# Nanobody substitutions against a DUF4224 domain-containing protein

The target is a DUF4224 domain-containing protein from the Brucella/Ochrobactrum group.

Target sequence: MNSAPQPALIDPRELTPTERKLLREVATYKFYRRRNGWAIPGQGSKVSLRSVDNLSRKHLISDRSECLRLTGVGQMVLAVMQERERAKTERKAAQ

Starting nanobody, numbered sequentially along the chain: QVQLVESGGGLVRTGGSLRLSCAASGSISGLLVFKWYRQAPGLQREWIATILFRQFIFYASSVEGRFTGSRENEETVYLYLNNLEPEDTAVYYCEVRPTFSTPSYWGQGTQVTVSS

Structure prediction before any mutation:
């Protein structure tokens, strides 16, 4: 069985707002495994366990180690999110 | 260090088409974002397109539908200029940046002149 479940790159607009927020946060903060979920040491942060599961099933993050990490595909999806926002800013500035 | 070379500009009549190229060389790592800008004499530089992947290309409203970006490979992008009008006359510039990184690189520009 081919376990390379990398479909065509997911458009970030197909993710929920909470999932998109988590993707950005994993890029910015280190979320460490805890008994009841994931947390940033010393700061406390809520993390939707449903969103962690969903992003992991979509292969956008890895939850198989001590901390959450973006996958290569996850980095690409995040780049689309950021450049779409930059394009919106550029378009508004051109008005 | 990175070098960008734009090419493909020239003189064309109203209604004509051109293909601009932007080729990056040198030490570039990571996922690259290419952007096209233009600057007409006496006007501010205008963003016109962002090319990230084949399916993720964003356009300014002023050119959407007439201009089409494409990604040839990791180092080269094109901008197809169709149905050109005199108001499209400008120097066209390419910018490249690795995503999640701050340094960007600019080319020298290529002149596009549209005659009536």
């Amino acid at each position: 069985m081919n376990s390379a479940p990398q479909p065509a790159l997911i458009d970030p607009r197909e993710l929920t707002p909470t999932e998109r927020k988590l993707l950005r946060e994993v890029a910015t903060y280190k979320f460490y495994r805890r008994r009841n979920g994931w947390a940033i040491p010393g700061q406390g942060s809520k993390v939707s366990l449903r969103s962690v599961d969903n992003l992991s099933r979509k292969h956008l993050i890895s939850d198989r180690s001590e901390c959450l990490r973006l996958t290569g595909v996850g980095q690409m999806v995040l780049a689309v999110m950021q450049e779409r926002e930059r394009a919106k800013t550029e378009r508004k500035a051109a008005q | 260090q990175v070098q960008l070379v734009e090419s493909g500009g020239g003189l064309v009549r109203t209604g004509g088409s051109l293909r601009l190229s932007c080729a990056a060389s040198g030490s570039i790592s990571g996922l690259l974002v290419f952007k096209w800008y233009r600057q007409a004499p006496g006007l501010q530089r205008e963003w016109i397109a962002t090319i990230l992947f084949r399916q993720f290309i964003f356009y300014a409203s002023s050119v959407e539908g007439r201009f089409t970006g494409s990604r040839e490979n990791e180092e080269t992008v094109y901008l197809y200029l169709n149905n050109l009008e005199p108001e499209d006359t400008a120097v066209y510039y390419c910018e490249v940046r690795p995503t999640f990184s701050t340094p960007s690189y600019w080319g020298q520009g290529t002149q596009v002149t549209v005659s009536s």

Every structure and outcome here is predicted by a structural model, and none has been checked by experiment.

## F58Y

True or false: the F58Y variant is predicted to bind less tightly than the starting design?

True, and by a wide margin. Phe58, in the binder's CDR2, rests against target residues Glu83, Arg84 and Ala87, but with tyrosine here the nanobody has no reliable placement on the target. The only addition is a hydroxyl at the ring's tip, which may be hard to accommodate against this helix. The starting design remains the parent sequence.

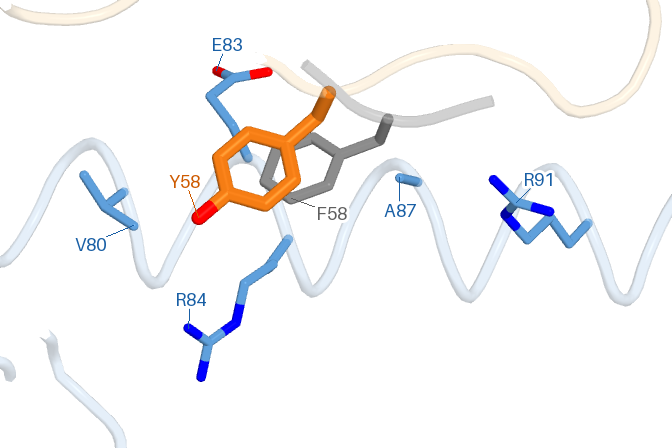
F58Y near target Glu83, Arg84 and Ala87, with the old side chain in gray, the new one in orange and target residues in blue. Throughout, dashed lines are the polar contacts of just the one model drawn; the discussion ignores those that don't recur across predictions.

## V33H

How does V33H affect binding, and why?

It impairs predicted binding. Val33 in CDR1 lies against the target's Glu83, whereas histidine finds no lasting partner. The backbone hydrogen bond between binder Tyr59 and target Arg91 also disappears, suggesting that the larger, more polar ring shifts how the nanobody sits. Valine stays.

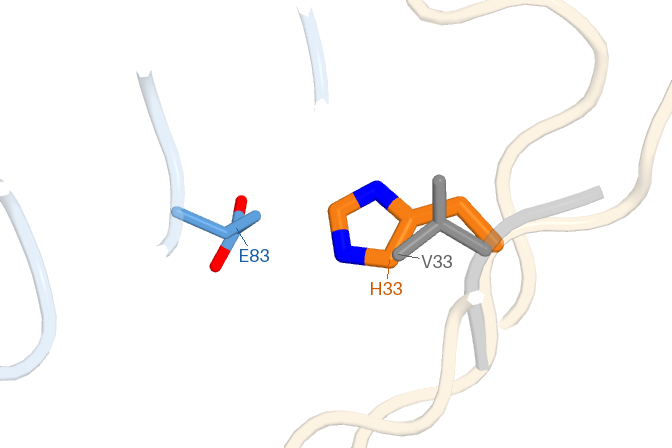
V33H beside target Glu83, with the old binder overlaid on the new pose.

## L52N

What does L52N do to the binder's affinity for the target?

It sharply lowers predicted affinity. Leu52 in CDR2 sits against Ala79, Val80 and Glu83 of the target helix, and with asparagine no convincing complex forms. A polar amide is probably a poor match for this largely nonpolar patch, so leucine is kept.

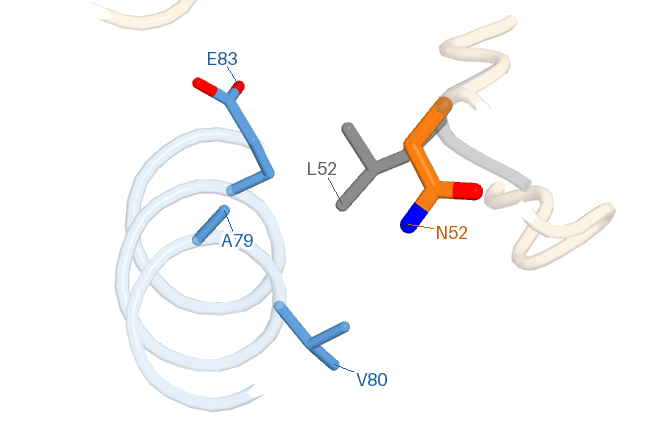
L52N overlaid on the earlier pose, with target Ala79, Val80 and Glu83.

## T99N

True or false: the T99N variant is expected to bind less tightly than the parent sequence?

True; modelled binding is weaker. Thr99 in CDR3 touches the target's Ala79, a contact that asparagine does not maintain. Threonine's methyl group likely suits that small hydrophobic partner better than an amide does. The substitution is dropped.

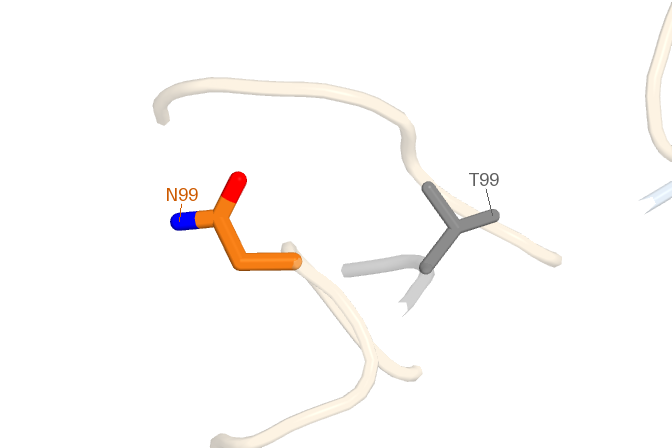
T99N with the old binder overlaid on the new pose and no target residue near enough to draw.

## F56Y/P98G

What effect does F56Y/P98G have on binding?

It enhances predicted binding, and this variant becomes the parent sequence. In CDR2, Tyr56 keeps phenylalanine's contacts with target Leu9, Asp11 and Val80 and adds a hydrogen bond to Asp11. Position 98 in CDR3 has no persistent target contact as either proline or glycine.

The new hydrogen bond is a plausible explanation, since a carboxylate is a good partner for a hydroxyl. However, glycine may also help by freeing the loop's backbone, and the two effects cannot be separated.

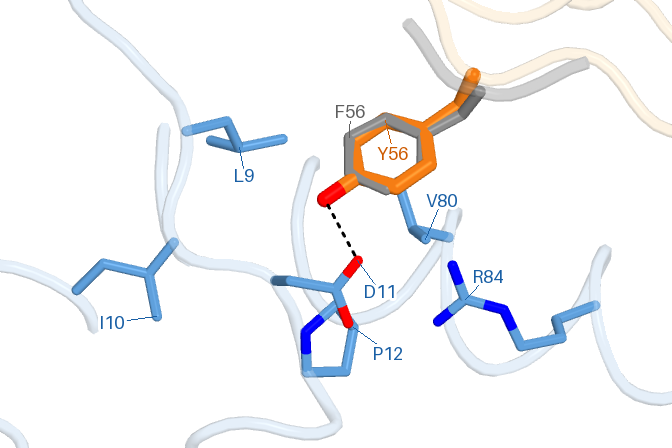
F56Y among target Leu9, Asp11, Val80 and their neighbours.

## L52H

What does L52H do to affinity?

Predicted affinity falls steeply. In the current parent sequence, Leu52 contacts target Val80 and Glu83, while the histidine variant has no well-defined binding position and is discarded. A flat, polar ring apparently cannot replace leucine's aliphatic surface.

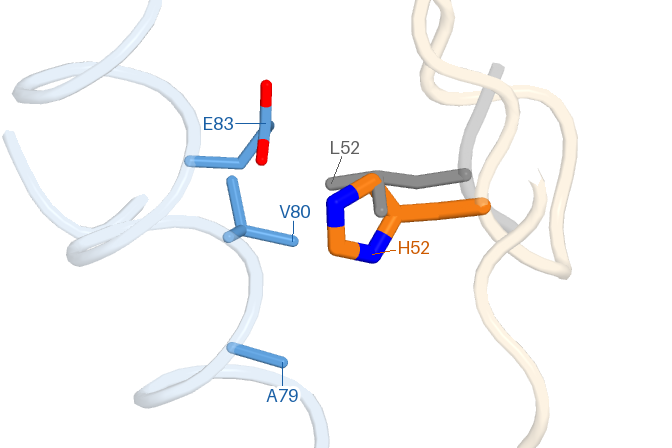
L52H with target Ala79, Val80 and Glu83.

## L52F/F100T

True or false: the L52F/F100T variant is predicted to bind less tightly than the parent sequence?

True, far less tightly, and neither substitution is kept. Beforehand, binder Leu52 meets target Val80 and Glu83, and Phe100 in CDR3 meets target Gln75. Afterwards, the model cannot place the binder with confidence. The ring may crowd position 52, threonine may offer too little surface at position 100, or both.

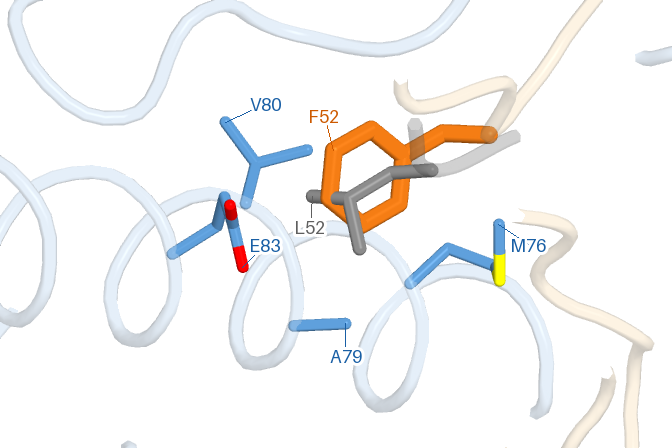
L52F with target Met76, Ala79, Val80 and Glu83.

## L52R

How does binding respond to L52R?

Modelled binding is severely impaired. Leucine's packing against target Val80 and Glu83 gives way to an uncertain arrangement of the two proteins. Arginine could in principle pair with that glutamate, but its length and charge probably fit badly in a spot that suits leucine. The parent sequence is unchanged.

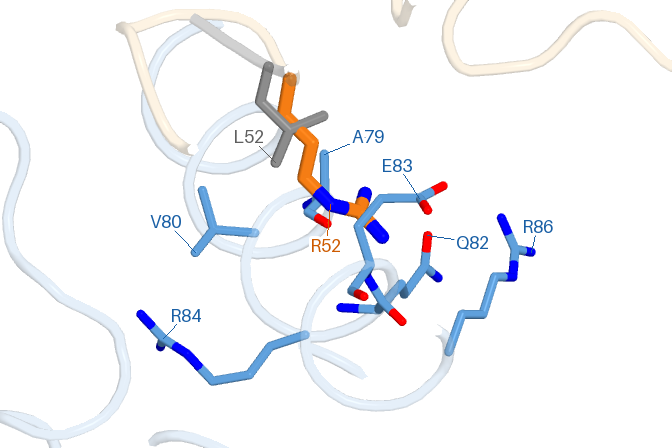
L52R overlaid on the earlier pose, near target Ala79, Val80, Glu83 and Arg86.

## Y56V

What happens to affinity with Y56V?

It drops greatly in the prediction, so tyrosine stays. Binder Tyr56 spans Leu9 and Asp11 in a target loop and Val80 in the target helix, whereas the valine variant finds no dependable fit. Valine is probably too short to bridge them, and its side chain cannot hydrogen-bond to Asp11.

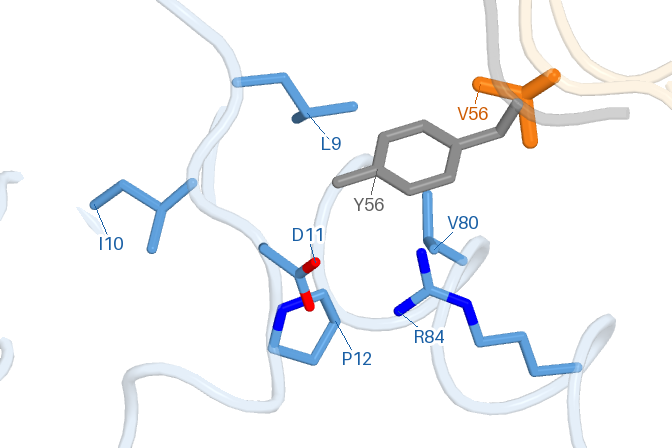
Y56V with target Leu9, Asp11, Val80 and Arg84.

## R54T

True or false: the R54T variant is expected to bind less tightly than the parent sequence?

True; predicted binding weakens, and arginine is retained. Arg54 in CDR2 has no consistent target partner, and threonine only grazes the target's Gln6. Binder Leu31 loses its contact with target Met76, hinting at an indirect effect, but the contacts at position 54 do not explain the result.

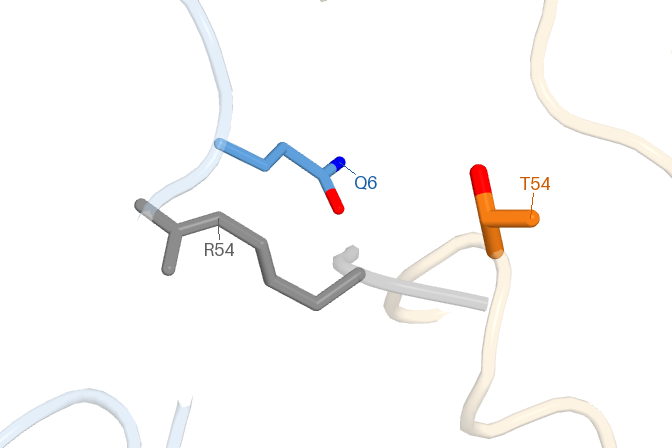
R54T near target Gln6, with the old binder overlaid on the new pose.

## F58W

How does F58W affect binding, and why?

It enhances predicted binding and joins the parent sequence. Trp58 lies on the same target residues as phenylalanine: Glu83, Arg84 and Ala87. Its broader ring plausibly covers the alanine and the carbon stems of the charged side chains more fully. This suggests that bulk alone is not tyrosine's problem here.

Other contacts shift too. Framework Trp47 gains a contact with target Arg91, and binder Thr50 leaves target Glu83. Binder Lys35 loses its salt bridge to Glu83 but also moves clear of the target's like-charged Arg86.

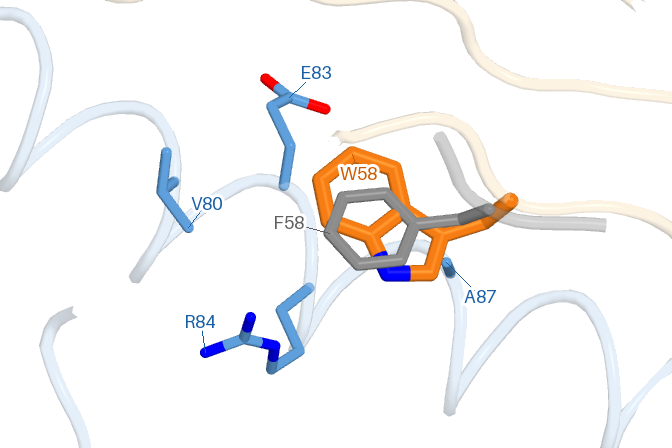
F58W with target Val80, Glu83, Arg84 and Ala87.

## L52I

What does L52I do to the binder's affinity?

It lowers computed affinity drastically. Leu52 nestles against target Ala79, Val80 and Glu83, yet its isomer yields no trustworthy complex. The two are similarly hydrophobic, so shape is the likely issue: isoleucine branches closer to the backbone. Leucine remains.

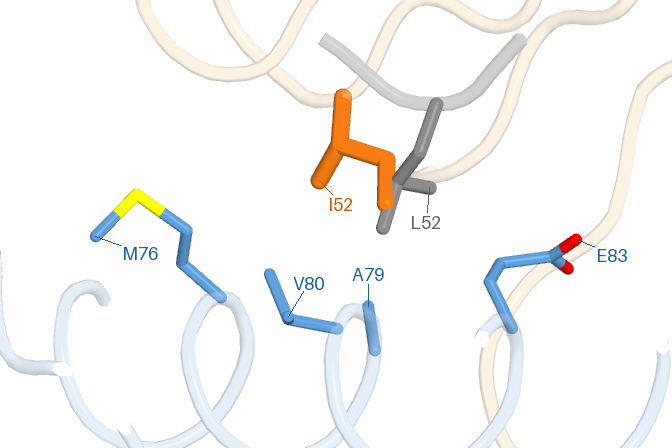
L52I with target Met76, Ala79, Val80 and Glu83.

## Y56P

True or false: the Y56P variant is predicted to bind less tightly than the parent sequence?

True, much less tightly, and it is set aside. Tyr56 hydrogen-bonds to target Asp11 and leans on target Val80, while proline leaves the binding position unresolved. Proline lacks both the reach and the hydroxyl, and it may also distort CDR2.

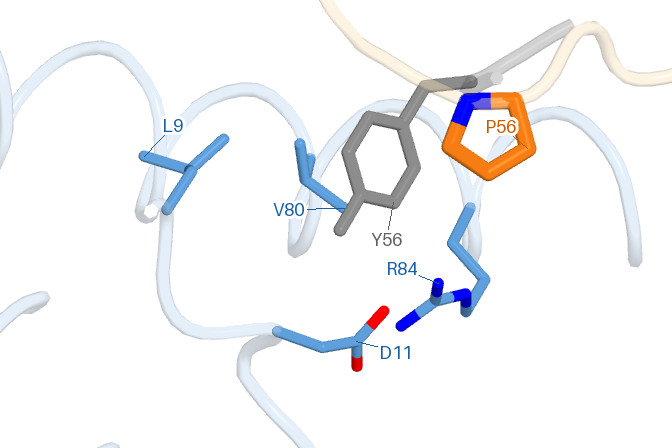
Y56P overlaid on the earlier pose, with target Leu9, Asp11, Val80 and Arg84.

## Y56K

What effect does Y56K have on binding?

It strongly impairs predicted binding. Lysine might seem a natural partner for the target's Asp11, but no credible complex replaces the one in which tyrosine engages Asp11 and Val80. A flexible, charged chain seems unable to stand in for the aromatic ring, so Tyr56 is kept.

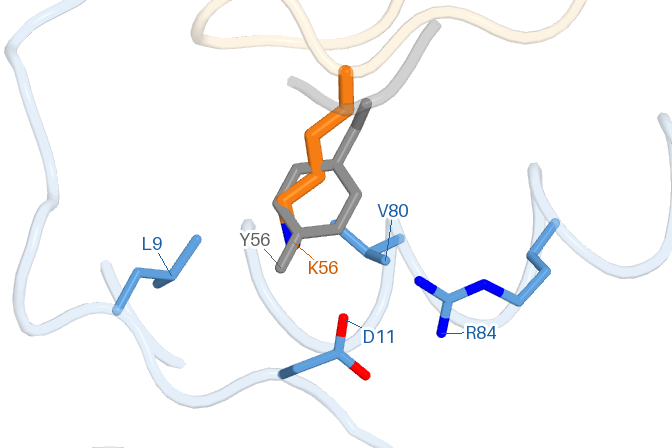
Y56K overlaid on the earlier pose, beside target Leu9, Asp11, Val80 and Arg84.

## R54Q/T99G

What does R54Q/T99G do to affinity?

It lowers predicted affinity, and the pair is dropped. Binder Arg54 brushes target Ser3 and Gln6, and binder Thr99 touches target Ala79; neither replacement holds a contact. Binder Leu52 also loses target Glu83, and binder Phe100 loses Ala79, although binder Lys35 and Thr50 regain Glu83. Reduced packing around Ala79 would agree with T99N, but R54Q may contribute as well.

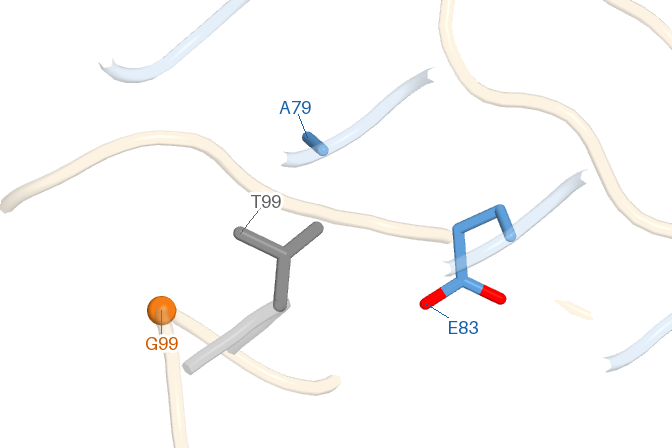
T99G with target Ala79 and Glu83.

## T99V

True or false: the T99V variant is expected to bind less tightly than the parent sequence?

False; it is predicted to bind more tightly and becomes the parent sequence. Val99 preserves the contact with target Ala79 and adds a backbone hydrogen bond to target Gln82, which binder Phe100 no longer touches. Framework Tyr37 gains a hydrogen bond to target Glu90.

Valine keeps threonine's branched shape while trading the hydroxyl for a methyl group. Since asparagine and glycine both lose Ala79, a compact, branched, nonpolar side chain appears to suit this site.

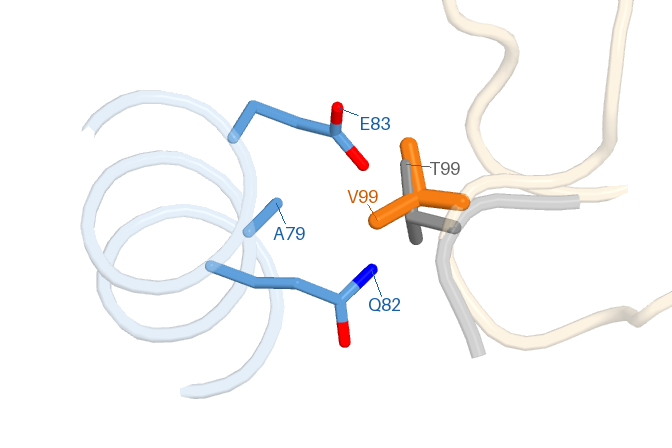
T99V with target Ala79, Gln82 and Glu83.

## F53W

How does binding respond to F53W?

Predicted binding is impaired. Phe53 in CDR2 contacts a hydrophobic cluster of target Leu9, Met76 and Val80, but tryptophan retains only Met76. The larger ring probably cannot settle among these residues, and phenylalanine stays.

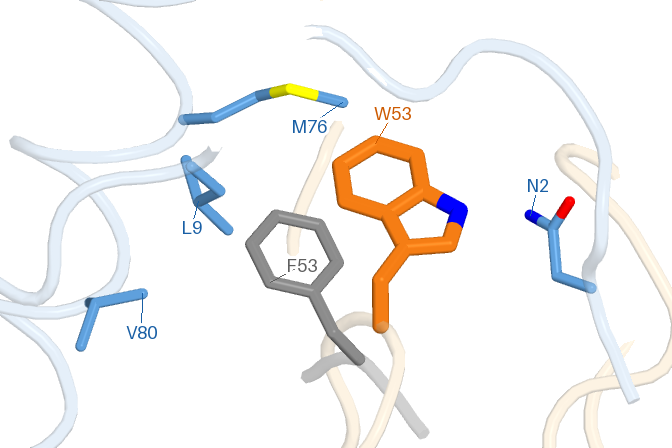
F53W with target Asn2, Leu9, Met76 and Val80.

## L52V/F53L

What happens to affinity with L52V/F53L?

Modelled affinity falls a long way, and the variant is discarded. Binder Val52 keeps target Glu83 but loses Ala79 and Val80. Binder Leu53 loses target Met76 and only skims Leu9 and Val80. Elsewhere, binder Leu31 leaves target Gln75, binder Lys35 and Tyr37 release target Glu90, and binder Lys35 and Thr50 engage Glu83. Shrinking both side chains likely underfills the hydrophobic centre, though the share due to each is unknown.

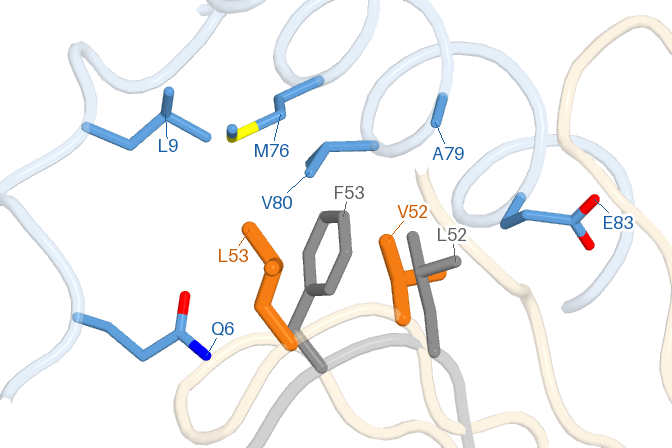
L52V/F53L with target Leu9, Met76, Ala79, Val80 and Glu83.

## R97Q

True or false: the R97Q variant is predicted to bind less tightly than the parent sequence?

True, so arginine is retained. Arg97 in CDR3 forms a salt bridge with target Glu83 while lying near the target's positively charged Arg86. Glutamine loses the bridge and only just reaches Arg86. Binder Lys35 switches from target Glu90 to Glu83, binder Tyr37 loses Glu90, and binder Phe100 regains target Gln82. The arginine's salt bridge seems to outweigh any repulsion.

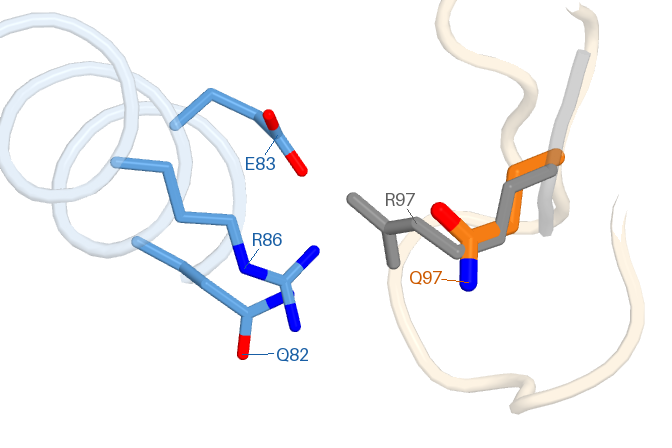
R97Q with target Gln82, Glu83 and Arg86.

## F56Y/F58W/P98G/T99V and what the target wants

The best design overall carries F56Y/F58W/P98G/T99V. It is predicted to bind far better than the starting nanobody, through a confidently modelled interface.

Final sequence: QVQLVESGGGLVRTGGSLRLSCAASGSISGLLVFKWYRQAPGLQREWIATILFRQYIWYASSVEGRFTGSRENEETVYLYLNNLEPEDTAVYYCEVRGVFSTPSYWGQGTQVTVSS

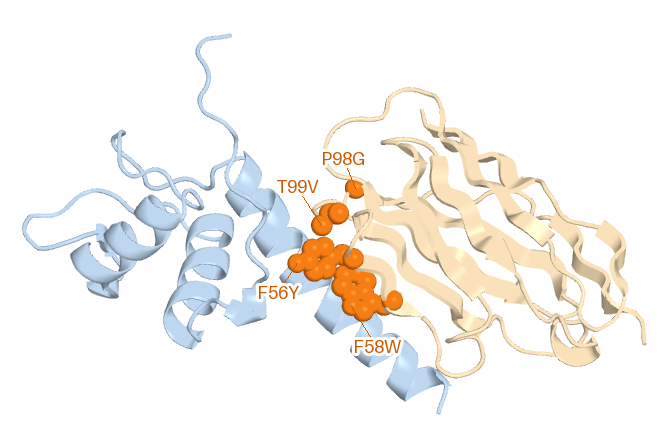
The whole final complex, with the target in pale blue, the binder in pale orange and the side chains that differ from the start as orange spheres.

The predictions favor a hydrophobic, aromatic CDR2 fitted to the target's helix and nearby loop. Binder position 52 needs leucine against target Ala79, Val80 and Glu83, as every variant that replaces it fares far worse. Phenylalanine suits position 53, among target Leu9, Met76 and Val80. Position 56 calls for an aromatic ring, with tyrosine also able to hydrogen-bond to target Asp11, and position 58 does best with tryptophan across target Glu83, Arg84 and Ala87.

In CDR3, the predictions favor Arg97 opposite target Glu83 and Val99 on target Ala79. Gly98 and Phe100 accompany them, though neither is tested alone. Around this centre, binder Val33 touches target Glu83, binder Lys35, Tyr37 and Trp47 meet target Glu90, and binder Tyr59, Ser61 and Glu64 make polar contacts with target Arg91.

The modelled results argue against changing the size, branching or polarity of binder Leu52, enlarging Phe53, removing the aromatic ring at 56 or placing tyrosine at 58. They also discourage histidine at 33, glutamine at 97, asparagine at 99 and replacing Arg54, despite its scant contact. A nearby acidic target residue is not enough reason to put a positive charge where a hydrophobic or aromatic side chain already fits.